An arginine in a surface loop is the most distinctive residue of this site on the target, a transcriptional regulator of the HxlR family. Its side chain offers a binder two things: a positively charged tip to pair with and a hydrocarbon stem to lean against.

The target sequence is: MPVQSSDDLEHIRSVLDELTGKWSLLVLNALCDGPARFNALKRINKGVSQKALTQCLRRLEASGLITRTVVSTSPVAVVYAVSDLGASLEPHLKGLLQWSLDHRQQVAEARETFMNGGAARQFADAENHPPGSDGRSGPSGS

The starting design is a helical minibinder of 88 residues: SKEEEFKEKFLIVRRYARRLDWIIIKLYEKGADPELVKKADDVVNSIFSFLMENPPDKKEATDEILEAFDKMREKAKEKYEYYKSKLN

The two are predicted to dock like this:
């Protein structure tokens, strides 16, 4: 897919922002496997707090990726399910998750190498870039 | 290895728990007897509790744990088939 105008990139970023929450892709993946009640999603996604899951489901629903349905009122029972729009993401989502599983070790090793090489880089940078040769300081970088 | 076998057994039991949750949703939709649904829910909660207490990344893959998972798989499968039959 060729990169388009700056407007296209902004639209792409807006959609991706809805998907990049800590739990968003994992919750969506669980719902691609079938409808679920809130407590089932919480137990499937070990470690998610009730607040985080509530916010995640609200965002996914607001984006049209899932639906929330009351299936009983006495007692009250609510079910979450992937929408048609959310289902269209499934092949791409599964691919990303599978890539993550397949390359977890490579990514972890690269991170460890970077952290070790970062220490070596600091020493090399100090030797090759003597104090005072880079006299500019940028704006407060935060 | 025993560690890989443990992970595989864990996932199988979790899959049955998920399938039971689907059955409970369907029972709610058809307006099934609340006591039947409550019993099904207790089973799902029991299976999930077992999974939470025995995570493969924090527990050693002993013969005892592997046997416990085999027994839980058989129980989960039996309960799945039982409650699935209540939909028909």

All structures and outcomes here are computed, and none has been checked by experiment.

That arginine is target R37. In the starting model, binder D21 forms a salt bridge with it and a hydrogen bond to its backbone, while I24 and I25 rest against it. Along the same first helix, R18 hydrogen bonds to the backbone of target A30 and G34, W22 covers the target's D33 to P35 stretch, and Y28 and E29 reach a patch running from target V71 to A77. The binder's second helix brings D41 to target R37, and N45 and F48 to another target arginine, R43. Each trial makes one or more replacements in the template, meaning the best design so far, and is judged against it.

Trial 1, M52H, is predicted to be helpful. On the second helix, the methionine only grazes target K46. Histidine lies against target R43 and hydrogen bonds to its backbone, although binder N45 loses its own hydrogen bond to that arginine. The gain plausibly comes from a ring that can both pack and make a polar contact. H52 enters the template.

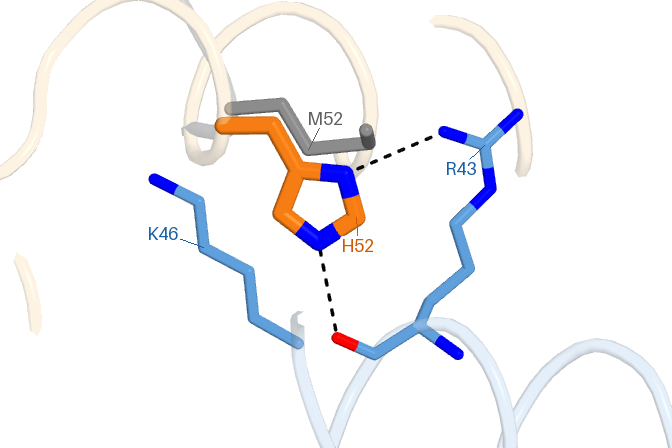
M52H beside target R43 and K46, with the old side chain in gray, the new one in orange and target residues in blue. Only one of the repeated predictions is pictured each time, with dashes for its possible hydrogen bonds; the text follows the consensus of the predictions, so the two can differ.

In trial 2, F48K is predicted to be very harmful. The phenylalanine, one turn from H52, sits against target R43 and I44. With lysine, the model cannot place the binder reliably, so there are no new contacts to read. A likely explanation is that a broad nonpolar ring gives way to a flexible chain carrying positive charge toward an arginine. F48 stays.

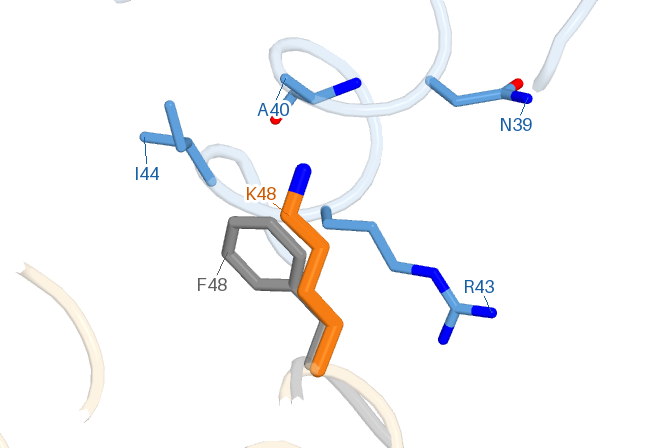
F48K laid onto the template's pose, with target N39, A40, R43 and I44.

Trial 3 combines D21M/H52M/D57G, and the prediction is that the set is harmful. The binding geometry again becomes uncertain. Methionine at 21 can supply neither the salt bridge nor the backbone hydrogen bond to target R37, and methionine at 52 undoes the gain of trial 1. D57, in a binder loop, has no lasting contact with the target. The first two replacements are the natural suspects, but their shares cannot be separated, and the template is unchanged.

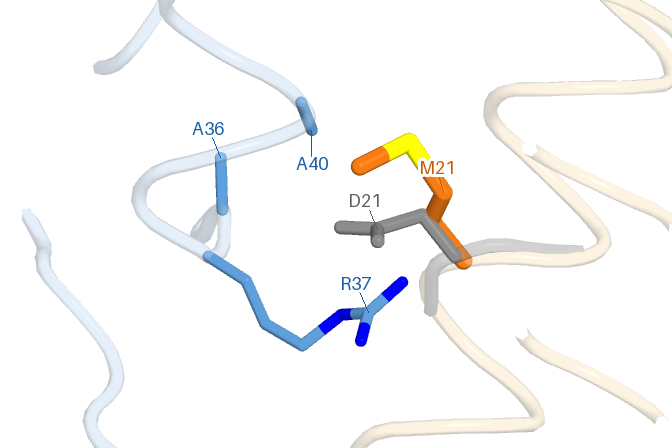
D21M laid onto the template's pose, with target A36, R37 and A40.

R18K/I24V/E29I, in trial 4, is predicted to be strongly harmful. All three lie on the first helix, and the variant has no dependable placement. Lysine keeps the charge of R18 but lacks the wide guanidinium group suited to reaching the backbone of both target A30 and G34. Valine shortens the side chain that meets target R37, and isoleucine replaces the glutamate resting on target V71. Any of these could contribute, and none is kept.

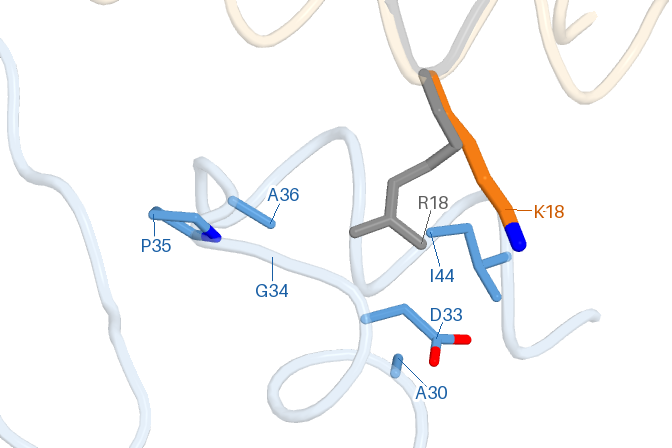
R18K laid onto the template's pose, with target A30, D33, G34, P35, A36 and I44.

For trial 5, R14Y/N45D/D57G is predicted to be very helpful. On the first helix, R14 has no regular partner, whereas tyrosine packs against target I44 and hydrogen bonds to target D33. On the second, N45 by now only brushes target R43, whereas aspartate lies against it and forms a salt bridge. Position 57 stays out of the interface as glycine.

The effects spread to other binder residues: R18 gains a salt bridge with target D33 and D41 gains one with target R43, while H52 stops packing on R43. Added nonpolar contact and better charge pairing are both reasonable explanations, though this trial cannot divide the credit. All three replacements pass into the template.

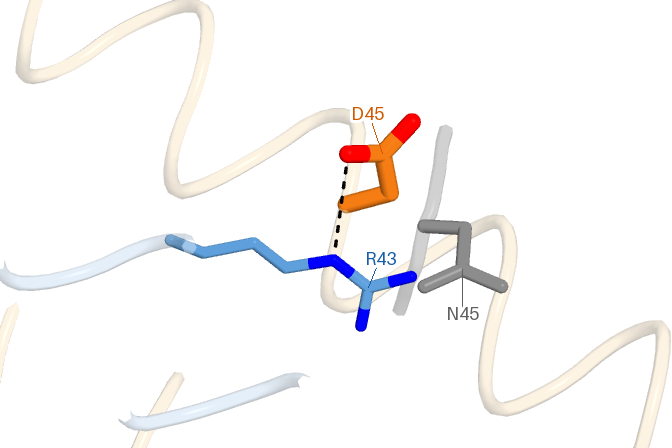
N45D beside target R43.

Trial 6 makes the single replacement V44E, which is predicted to be helpful. Binder position 44 is on the second helix, where valine scarcely reaches target R43. Glutamate is longer and negatively charged, and it forms salt bridges with both target R37 and R43. Binder W22 also recovers a hydrogen bond to the backbone of target P35 that it had at the start. An acid seems well suited to this spot between two positive charges, and E44 is carried forward.

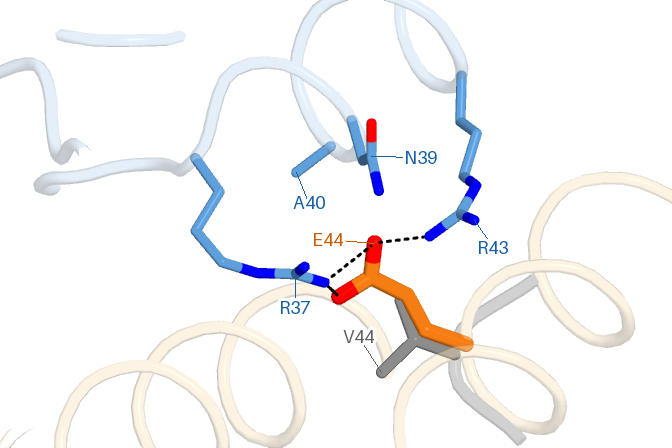
V44E with target R37, N39, A40 and R43.

E44S follows in trial 7 and is predicted to be very harmful. Serine manages a hydrogen bond to target R43, but both salt bridges disappear. Elsewhere on the binder, D21 stops packing against target R37 and A40, and W22 loses its hydrogen bond, while R18 picks up some packing on target D33. Polarity alone appears to be no substitute for the charge and reach of glutamate, so the template keeps E44.

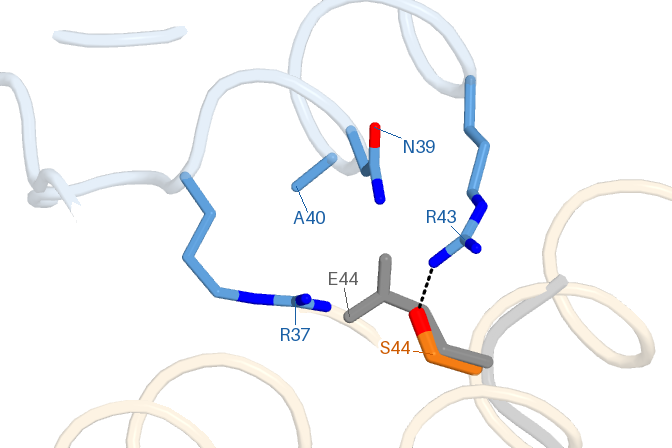
E44S with target R37, N39, A40 and R43.

In trial 8, the model predicts Y14A/I24V/F69H to be highly harmful. Alanine is too short to keep the tyrosine's contact with target I44, and the salt bridge from binder R18 to target D33 goes too. Valine at 24 still touches target R37. Position 69, on the third helix, has no consistent target contact with either side chain, so any effect there would probably act through the binder's fold. The missing ring at 14 is the most visible loss, but it is not tested alone. The set is dropped.

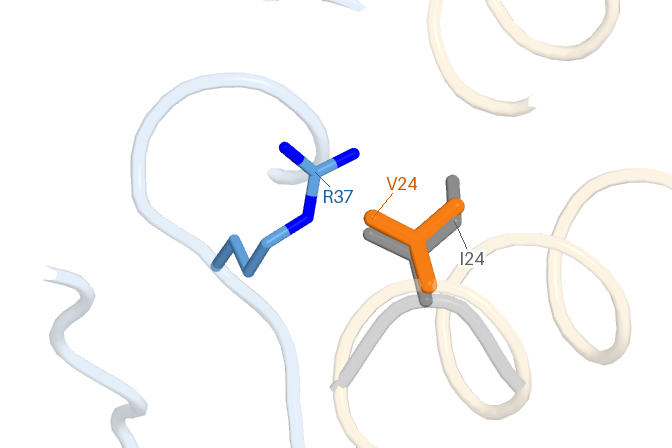
I24V beside target R37.

Trial 9 introduces I24M/I25V/E44D, a combination predicted to be severely harmful. Each replacement looks conservative, yet the binder shifts on the target. Methionine at 24 hardly meets target R37, and valine at 25 leaves target R37 and V79 for V71. Aspartate at 44, one carbon shorter than glutamate, pairs only with target R43. Binder D21 also loses its packing on R37, and W22 its hydrogen bond to target P35. The shared theme is less contact with R37, which suggests that length and shape matter even when the chemical class is preserved. The template stands.

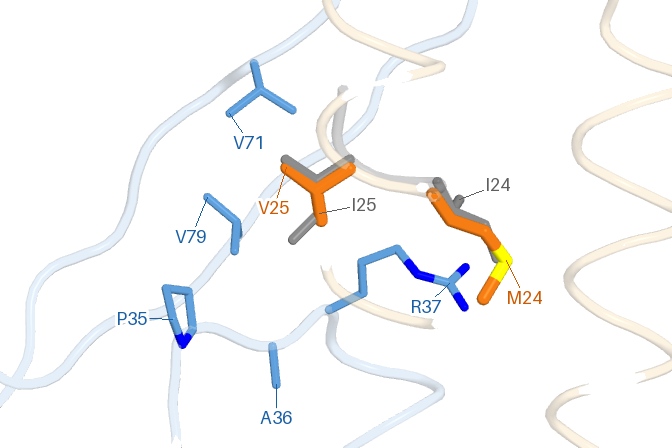
I25V and I24M with target P35, A36, R37, V71 and V79.

I24L, on its own in trial 10, is predicted to be harmless, leaving the result about where it was. Leucine rests against target R37 just as isoleucine does. The two have the same size and differ in branching, a difference this contact seems to tolerate. With no clear gain, I24 remains.

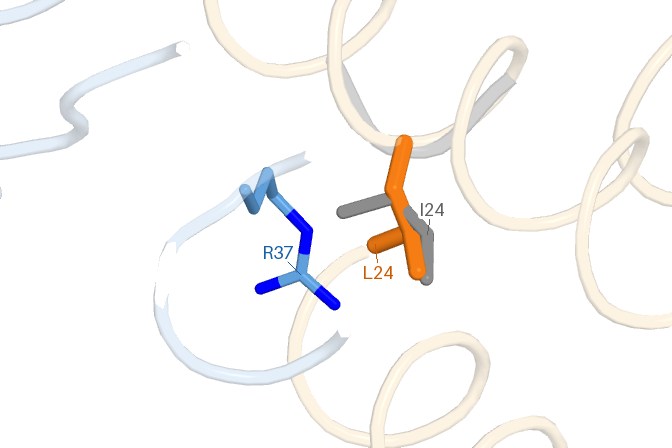
I24L beside target R37.

Trial 11 tests W22Q/D41Q/F48L, which is predicted to be very harmful. The model finds no convincing way to seat this variant. In the template, W22 covers target G34 and P35 and hydrogen bonds to the P35 backbone, D41 pairs with both target arginines, and F48 lies on target R43 and I44. The set removes two aromatic surfaces and a negative charge at once, so no single cause can be picked out. It is not adopted.

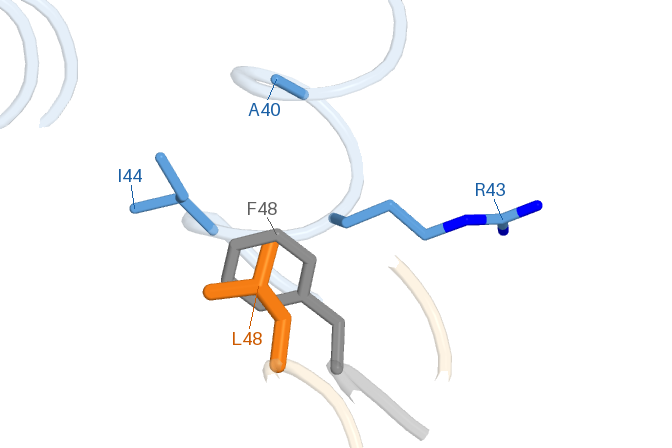
F48L with target A40, R43 and I44.

The prediction for trial 12 is that Y28E/D41P/F48R is strongly harmful. The position of the binder is again unresolved. Y28 spreads across target R37, S72, P75 and A77, a surface that glutamate would probably cover poorly. Proline at 41 removes an acid and may distort the second helix, while arginine at 48 would bring like charge toward target R43. These are inferences from the template, which stays as it is.

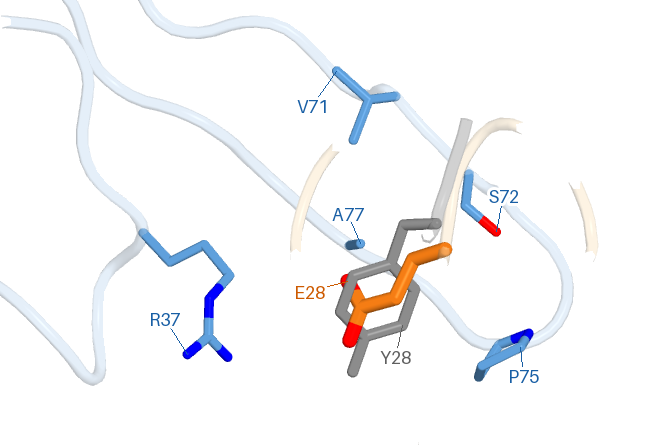
Y28E laid onto the template's pose, with target R37, V71, S72, P75 and A77.

In trial 13, E44W/F48L/H52Y is predicted to be very harmful. All three sit along the second helix, and no trustworthy complex emerges. Tryptophan puts a bulky neutral ring where glutamate links the target arginines, and leucine offers less flat surface than F48. Tyrosine may not reproduce the fit of H52, which at this stage hydrogen bonds to the backbone of target R43 and rests on target K46. Losing E44 is costly in trial 7 and could be here as well. None of the three is retained.

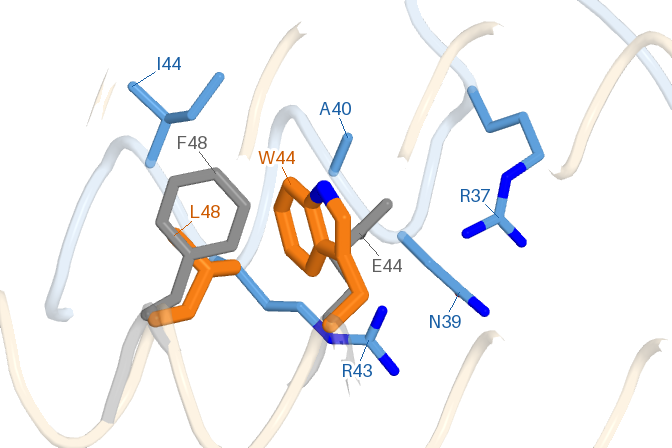
E44W and F48L laid onto the template's pose, with target R37, N39, A40, R43 and I44.

Trial 14, D21I, is predicted to be severely harmful. This one replacement is enough to leave the binder without a well-defined placement. Aspartate engages both the charge and the backbone of target R37 while fitting against target A40, and isoleucine can make neither polar interaction. That points to a need for polar chemistry here, consistent with the methionine variant in trial 3. D21 is kept.

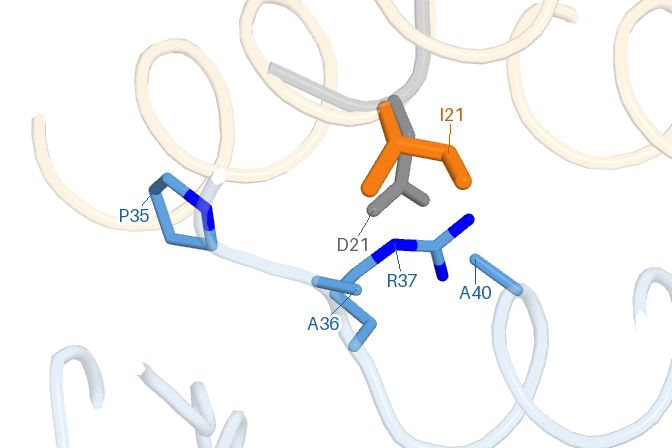
D21I laid onto the template's pose, with target P35, A36, R37 and A40.

With R18E/D41W/D45A, trial 15 is predicted to be highly harmful. The model cannot settle on an arrangement of the two chains. Glutamate at 18 would face target D33 with like charge and could not donate the arginine's hydrogen bonds to the target backbone. The other two replacements remove acids that pair with target R43, and in the case of D41 with target R37 too. Charge matching probably suffers on both helices, and the template is left alone.

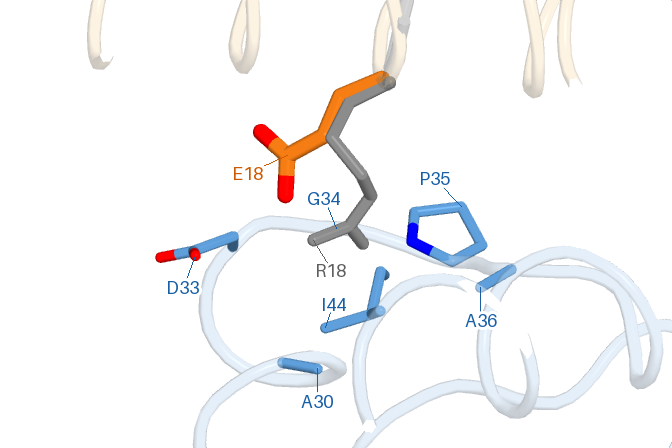
R18E laid onto the template's pose, with target A30, D33, G34, P35, A36 and I44.

Y14F, in trial 16, is predicted to be harmless, with no appreciable change. Both rings pack against target I44. The tyrosine's hydrogen bond to target D33, seen in trial 5, is no longer present in the template, which fits the hydroxyl being dispensable. Y14 stays.

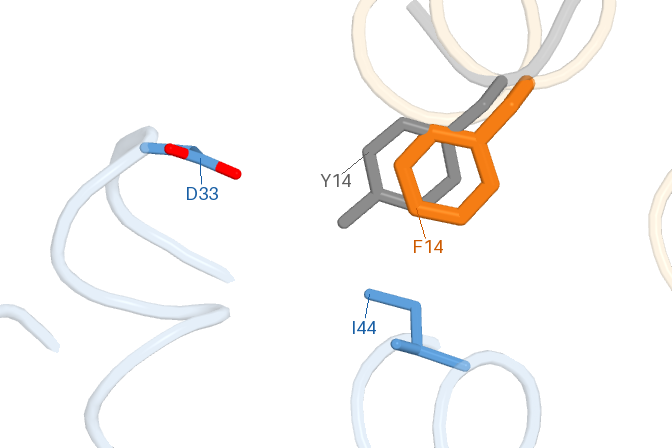
Y14F with target D33 and I44.

The best design overall is the template established in trial 6. It carries R14Y/V44E/N45D/M52H/D57G, has a confidently modelled interface and is predicted to be a large improvement on the start.

Its sequence is: SKEEEFKEKFLIVYRYARRLDWIIIKLYEKGADPELVKKADDVEDSIFSFLHENPPGKKEATDEILEAFDKMREKAKEKYEYYKSKLN

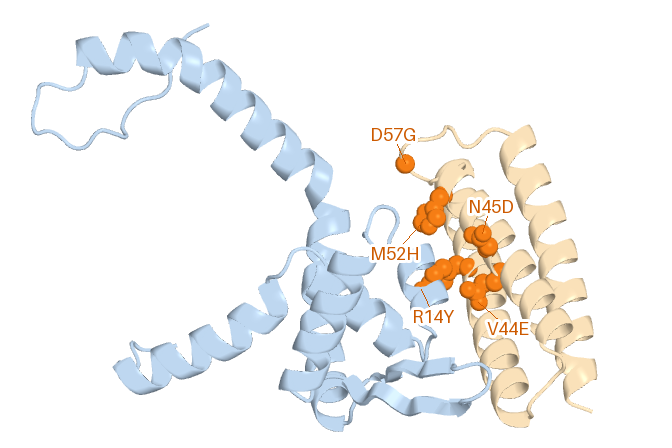
The whole final complex, with the target in pale blue, the binder in pale orange and the side chains that differ from the start as orange spheres.

For this target, the predictions favor a binder that surrounds R37 and R43 with acids. Binder D21 engages the side chain and backbone of R37, D41 and E44 each link both arginines, and D45 pairs with R43. Single replacements directly support aspartate at 21 and glutamate at 44, while the case for D41 and D45 rests on contacts and combined replacements.

Around those charges, the predictions favor close packing and hydrogen bonds to the target backbone. That means phenylalanine at binder position 48 against target R43 and I44, histidine at 52 by the R43 backbone, tyrosine or phenylalanine at 14 on target I44, and isoleucine or leucine at 24 on target R37. With less direct evidence, they also favor keeping binder R18 by target A30, D33 and G34, W22 over target P35, and I25 and Y28 between R37 and the target's V71 to V79 stretch. The choices to avoid are a nonpolar residue at binder position 21, a neutral one at 44, a positive charge at 48, and sets of replacements that trim the rings or loosen the fit around R37.